User: The target is a dual specificity protein phosphatase family protein from Planctomycetota.

Target sequence: MRKVEGYSLWLGNIGDMLNLTAVLDNEIRAIVDLAAEEPIPQITRDLIYHRFPLQDGAGNDSWLLDHAVSCVARLIAAGVPTLIYCSAGMSRTPAIGAAAIARTTNRELATTLRNVGRDGPTDVSPGLIADLQAILQ

Starting binder: DTAAYFRLADRSLREAEGFKSPNLRRAVRNQVRALRRYLRRVIAEGDLEAARRAVGFFPGFYRTVAEHDRR

In silico complex, binder last:
Amino acid sequence: MRKVEGYSLWLGNIGDMLNLTAVLDNEIRAIVDLAAEEPIPQITRDLIYHRFPLQDGAGNDSWLLDHAVSCVARLIAAGVPTLIYCSAGMSRTPAIGAAAIARTTNRELATTLRNVGRDGPTDVSPGLIADLQAILQ
Amino acid sequence: DTAAYFRLADRSLREAEGFKSPNLRRAVRNQVRALRRYLRRVIAEGDLEAARRAVGFFPGFYRTVAEHDRR
Repeated sequence: MRKVEGYSLWLGNIGDMLNLTAVLDNEIRAIVDLAAEEPIPQITRDLIYHRFPLQDGAGNDSWLLDHAVSCVARLIAAGVPTLIYCSAGMSRTPAIGAAAIARTTNRELATTLRNVGRDGPTDVSPGLIADLQAILQ
Repeated sequence: DTAAYFRLADRSLREAEGFKSPNLRRAVRNQVRALRRYLRRVIAEGDLEAARRAVGFFPGFYRTVAEHDRR
């Protein structure tokens, strides 16, 4: 997993949920699971767990995308240490994180996507970007 | 070295074919595919720093997945 600079927000992948060492070491309180294709992980009973089963790319239900973005935006605004993850951590994860920051800070999605991609690998599907841009208007 | 990463990725895919869990085999394939696409793009853009950071994420991921499959 990697931390987003300026926020109590981490971006990760399925590996971060197979071994909770980094979750515990970073004192993460909330887990946002975006991986529709992955099984529900084992978690400790002290973790706040949210699941929004997104597919990568275009075509996710707009209500589901909006709900996931709003969830992360509330967690960021409250200063709750949060891990977002999907399977690879390179598309859905940075996309939802960037959209939540954009909503919280009233900034353009393109700017926040660039910012979350600064310190690690991101390869966000163009169709997912388009769907998120429509939600944020 | 990015050539070293592409060799590591190929070996990891072959080893993952021996995994017990279909889900963990898929997770390795997904990670390798996504990271290869990213690396080709940033190398083509000339951003070797981004490429070096990205290759650093894979060994820890693979070790965690492989250890979990052995349980």

How does this 71-residue minibinder sit?

Reply: Every structure and binding change here is a computed prediction rather than an observation. The binder's second helix runs across the target's loops: R26 forms a salt bridge with target E38, R37 forms another with target D123, and A34, L35 and Y38 lie against target M90. The third helix covers the target's P121, N13 to G15, and L18. Each round edits the baseline, the best binder so far.

User: What does A50->K + F57->Y do?

Reply: Computed binding is about unchanged, so the baseline stays. On the third helix, K50 only grazes the target's G117, while Y57 keeps phenylalanine's contacts with target R2 and P121.

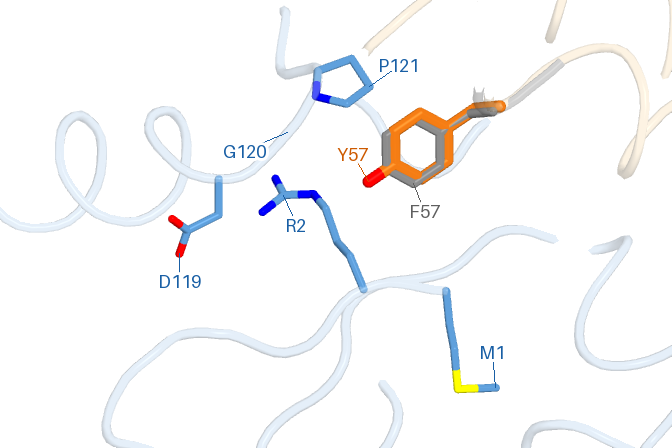
F57->Y near target R2 and P121, with the old side chain gray, the new one orange and target residues blue. Dashes in these pictures mark polar contacts in a single prediction; the text follows the consensus of the predictions, so the two can differ.

User: And L35->Q + F61->Y?

Reply: The pair is predicted to bind worse. Q35 keeps the target's M90 but loses P121, and Y61 keeps target N13 but loses I14 and G15. Both side chains become more polar, which may suit these largely nonpolar patches poorly.

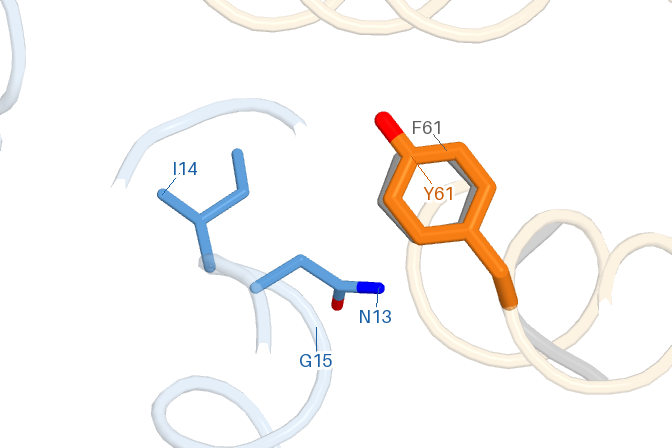
F61->Y beside target N13, I14 and G15.

User: What about Q31->E?

Reply: Computed binding goes down. This second-helix residue still touches the target's A88 and gains a hydrogen bond to target N13, but binder T64 leaves target G15. Partly burying a charge may cost more than the bond repays.

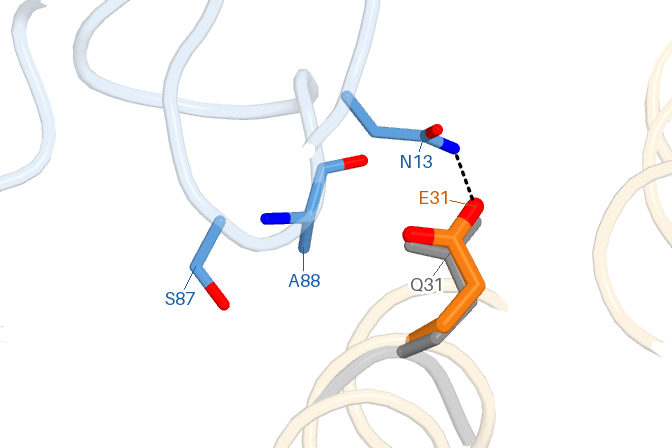
Q31->E with target N13, S87 and A88.

User: How does Q31->N + R37->E fare?

Reply: It is predicted to bind far worse. The shorter N31 hardly reaches the target's A88, and E37 loses the salt bridge to target D123. Facing one acid with another is a likely cause, though the edits are not separated.

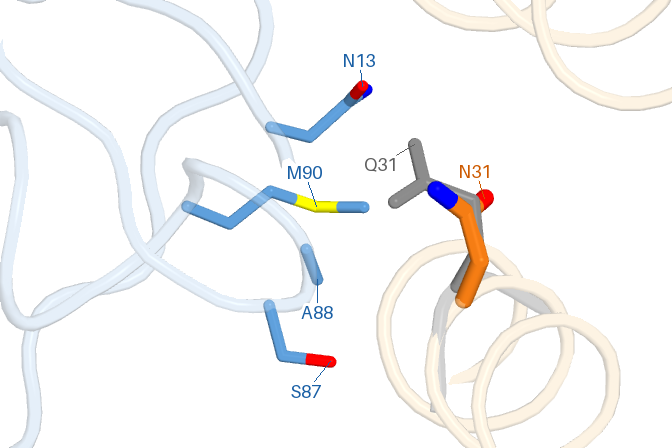
Q31->N among target N13, S87, A88 and M90.

User: And N30->Y + A54->V?

Reply: Computed binding goes down. Y30 gives up a hydrogen bond to the target's S87, V54 only brushes the target P121 that alanine sat against, and binder F57 loses its contacts. The larger side chains may prevent a close fit.

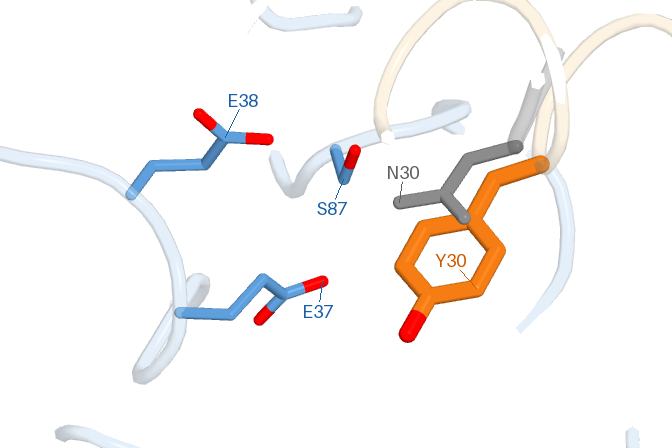
N30->Y near target E37, E38 and S87.

User: What does R37->W do?

Reply: Computed binding goes down sharply, and the binder can no longer be placed reliably. Tryptophan cannot replace arginine's salt bridge to the target's D123, which suggests that this pairing anchors the second helix.

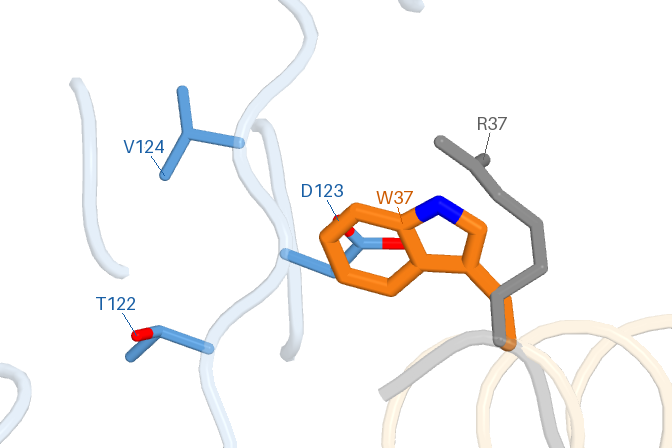
R37->W laid onto the baseline pose, near target T122 and D123.

User: And R37->K + Y38->P?

Reply: This is predicted to bind far worse, with no dependable placement. Lysine keeps the charge but may pair less well with the target's D123. Proline removes the ring lying against target M90, P121 and T122, and tends to break helices. Either could be responsible.

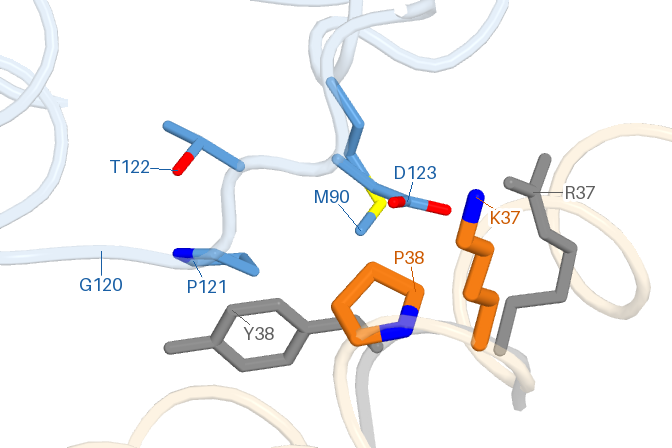
R37->K + Y38->P laid onto the baseline pose, near target M90, P121 and D123.

User: What about F57->E?

Reply: Computed binding goes up, and this becomes the baseline. The contacts do not explain it: phenylalanine lay against the target's R2 and P121, whereas glutamate just skims P121, and binder L35 and R53 lose contacts too. Attraction to target R2 is conceivable, but no salt bridge appears.

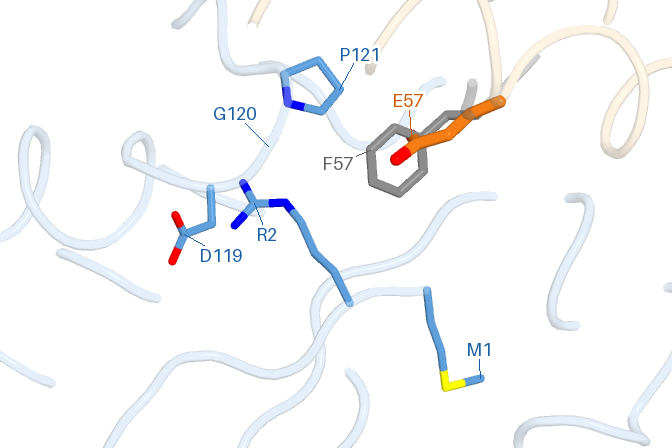
F57->E near target R2 and P121.

User: From there, E57->V + V65->W?

Reply: The design is predicted to bind far worse, and its placement becomes uncertain. Valine removes the new acid, while tryptophan adds bulk where V65 only brushed the target's L18. Crowding of the third helix is possible but unconfirmed.

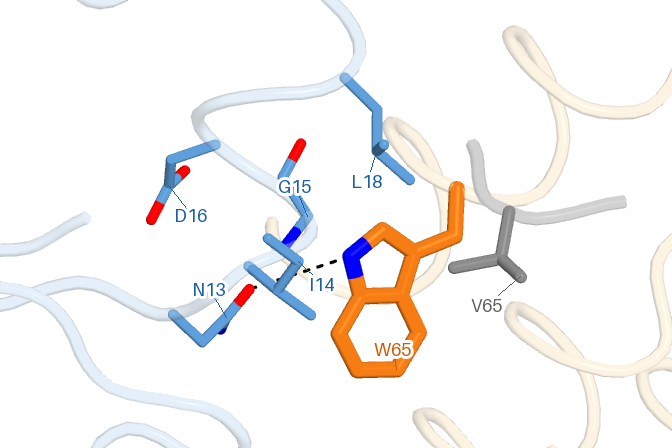
V65->W near target I14, G15 and L18.

User: And R37->Y + Y38->W?

Reply: Computed binding goes down steeply, leaving no trustworthy arrangement. Tyrosine cannot form the salt bridge to the target's D123, and tryptophan may overfill the space beside target P121.

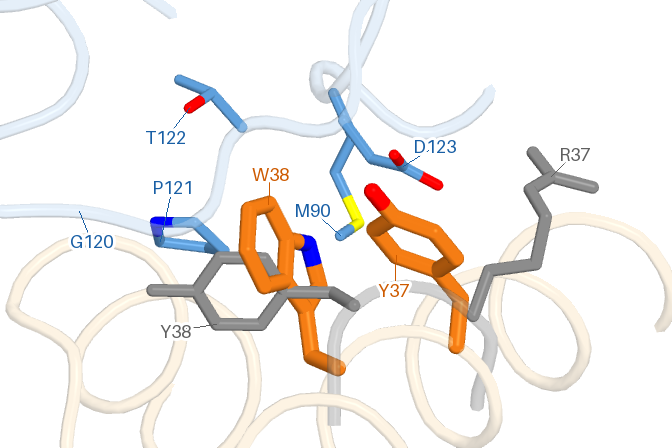
R37->Y + Y38->W laid onto the baseline pose, near target M90, P121 and D123.

User: How about R41->S + E57->Q?

Reply: It is predicted to bind far worse. On the second helix, R41 hydrogen-bonded to the target's T122 backbone and paired with target D123; serine reaches neither. Q57 skims target P121 as before but lacks the charge, so both edits may contribute.

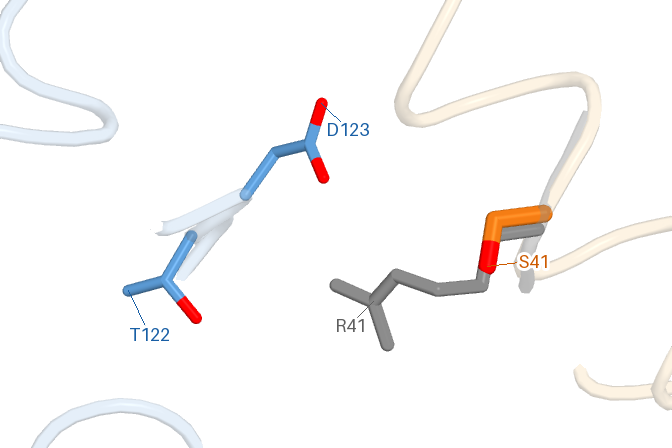
R41->S beside target T122 and D123.

User: And A34->Q + R41->M?

Reply: Computed binding goes down. Q34 keeps the target's M90 and adds A88, but M41 merely grazes target T122. Methionine is long, yet cannot supply arginine's hydrogen bond or salt bridge.

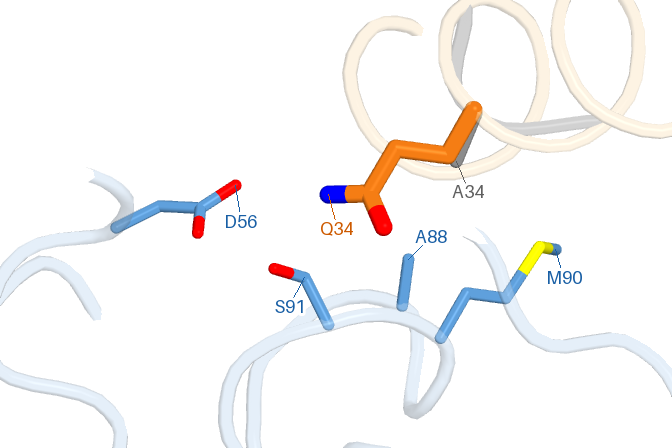
A34->Q near target A88 and M90.

User: What about R26->L + A34->Q?

Reply: This pair is predicted to bind worse. L26 still touches the target's E37 but loses the hydrogen bond to its backbone and the salt bridge to target E38. Q34 again adds target A88. Both pairs containing it also remove an arginine, so its own effect is unknown.

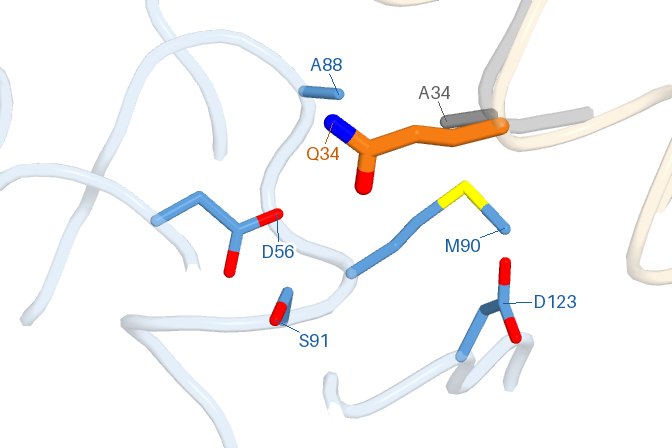
A34->Q with target D56, A88 and M90.

User: And R11->E + Q31->Y?

Reply: Computed binding goes up, making this the baseline. Position 31 trades the target's A88 for M90, which binder Y38 leaves. An aromatic ring against methionine is a plausible gain. Position 11, on the first helix, has no lasting target contact either way, but its charge reversal could still matter.

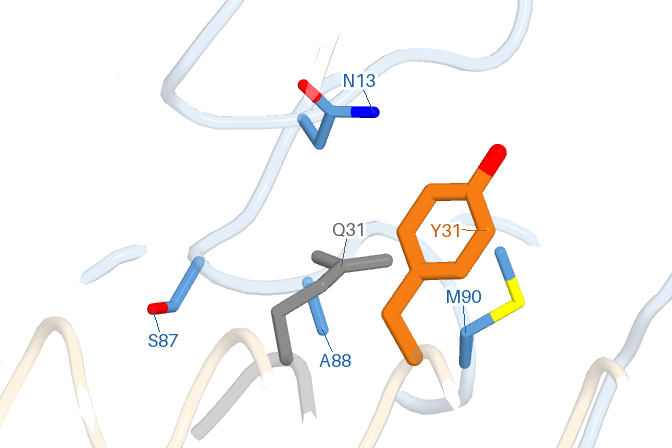
Q31->Y near target A88 and M90.

User: What does N23->H + F61->Q do?

Reply: The result is predicted to bind far worse. On the second helix, H23 touches the target's P39 instead of hydrogen-bonding to its E37 backbone. Q61 swaps ring contact with target N13 for a hydrogen bond, and binder T64 leaves target G15. The new bond apparently cannot offset these losses.

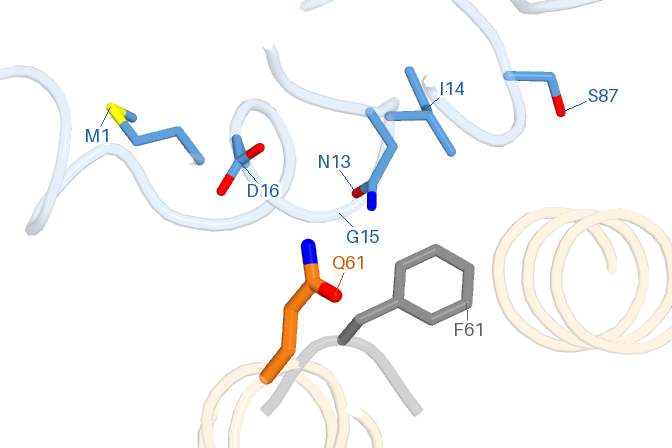
F61->Q near target N13, I14 and G15.

User: And D69->E?

Reply: Computed binding holds about steady, and the baseline stays. Neither acid, near the end of the third helix, makes sustained contact with the target.

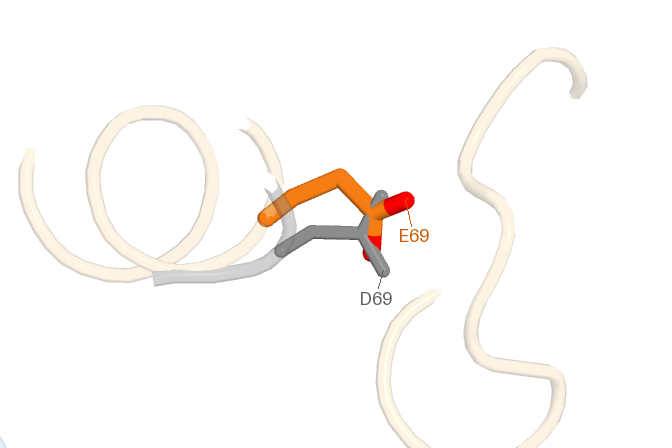
D69->E, with no target residue close enough to draw.

User: How about A27->V + F61->W?

Reply: Computed binding goes down. Position 27 shifts from the target's S87 to I14, and W61 hydrogen-bonds to target N13, but binder A54 and T64 lose target P121 and G15. The added bulk may unseat the third helix.

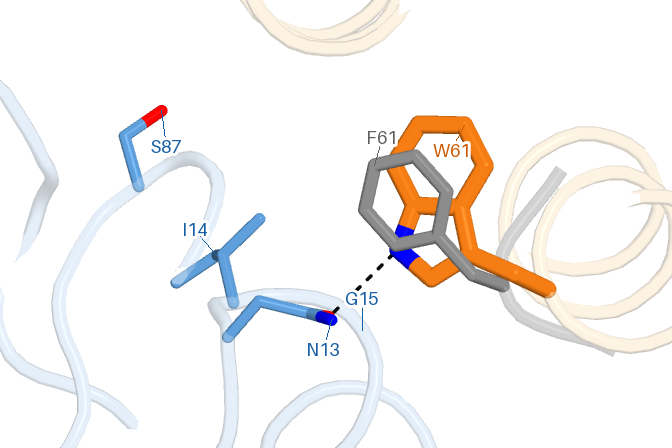
F61->W near target N13, I14 and G15.

User: Which design comes out best?

Reply: The one carrying R11->E + Q31->Y + F57->E. It is predicted to bind far better than the start, with a confidently modelled interface.

Final binder: DTAAYFRLADESLREAEGFKSPNLRRAVRNYVRALRRYLRRVIAEGDLEAARRAVGEFPGFYRTVAEHDRR

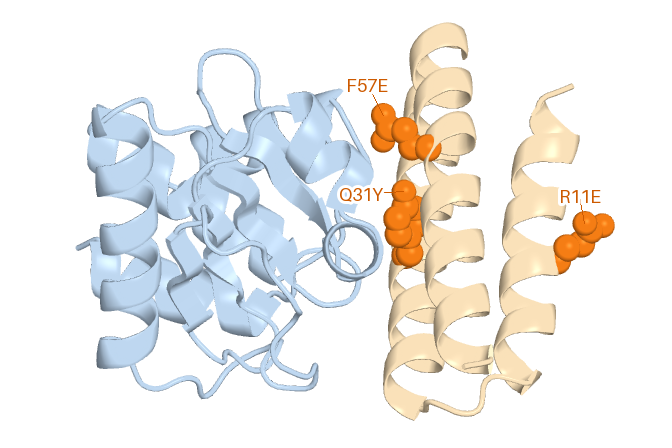
The final complex, target pale blue and binder pale orange, with side chains changed from the start as orange spheres.

User: So what does this target want?

Reply: The predictions favor a second helix that presents arginines to the target's loop from G117 to D123. In the final design, binder R33 and R37 pair with target D123, and R41 hydrogen-bonds to the target's G117 backbone. Binder Y31 and A34 meet target M90, Y38 lies along target D119 to P121, and N23 bonds to the target's E37 backbone.

On the third helix, they favor glutamate at 57, small A54 against target P121, F61 against target N13, and T64 and H68 by target L18.

They disfavor replacing R37, placing an acid at 31, and, judging only from paired edits, removing R26 or R41, replacing Y38 or F61, or enlarging A27 or A54. An added hydrogen bond to target N13 never accompanies better computed binding.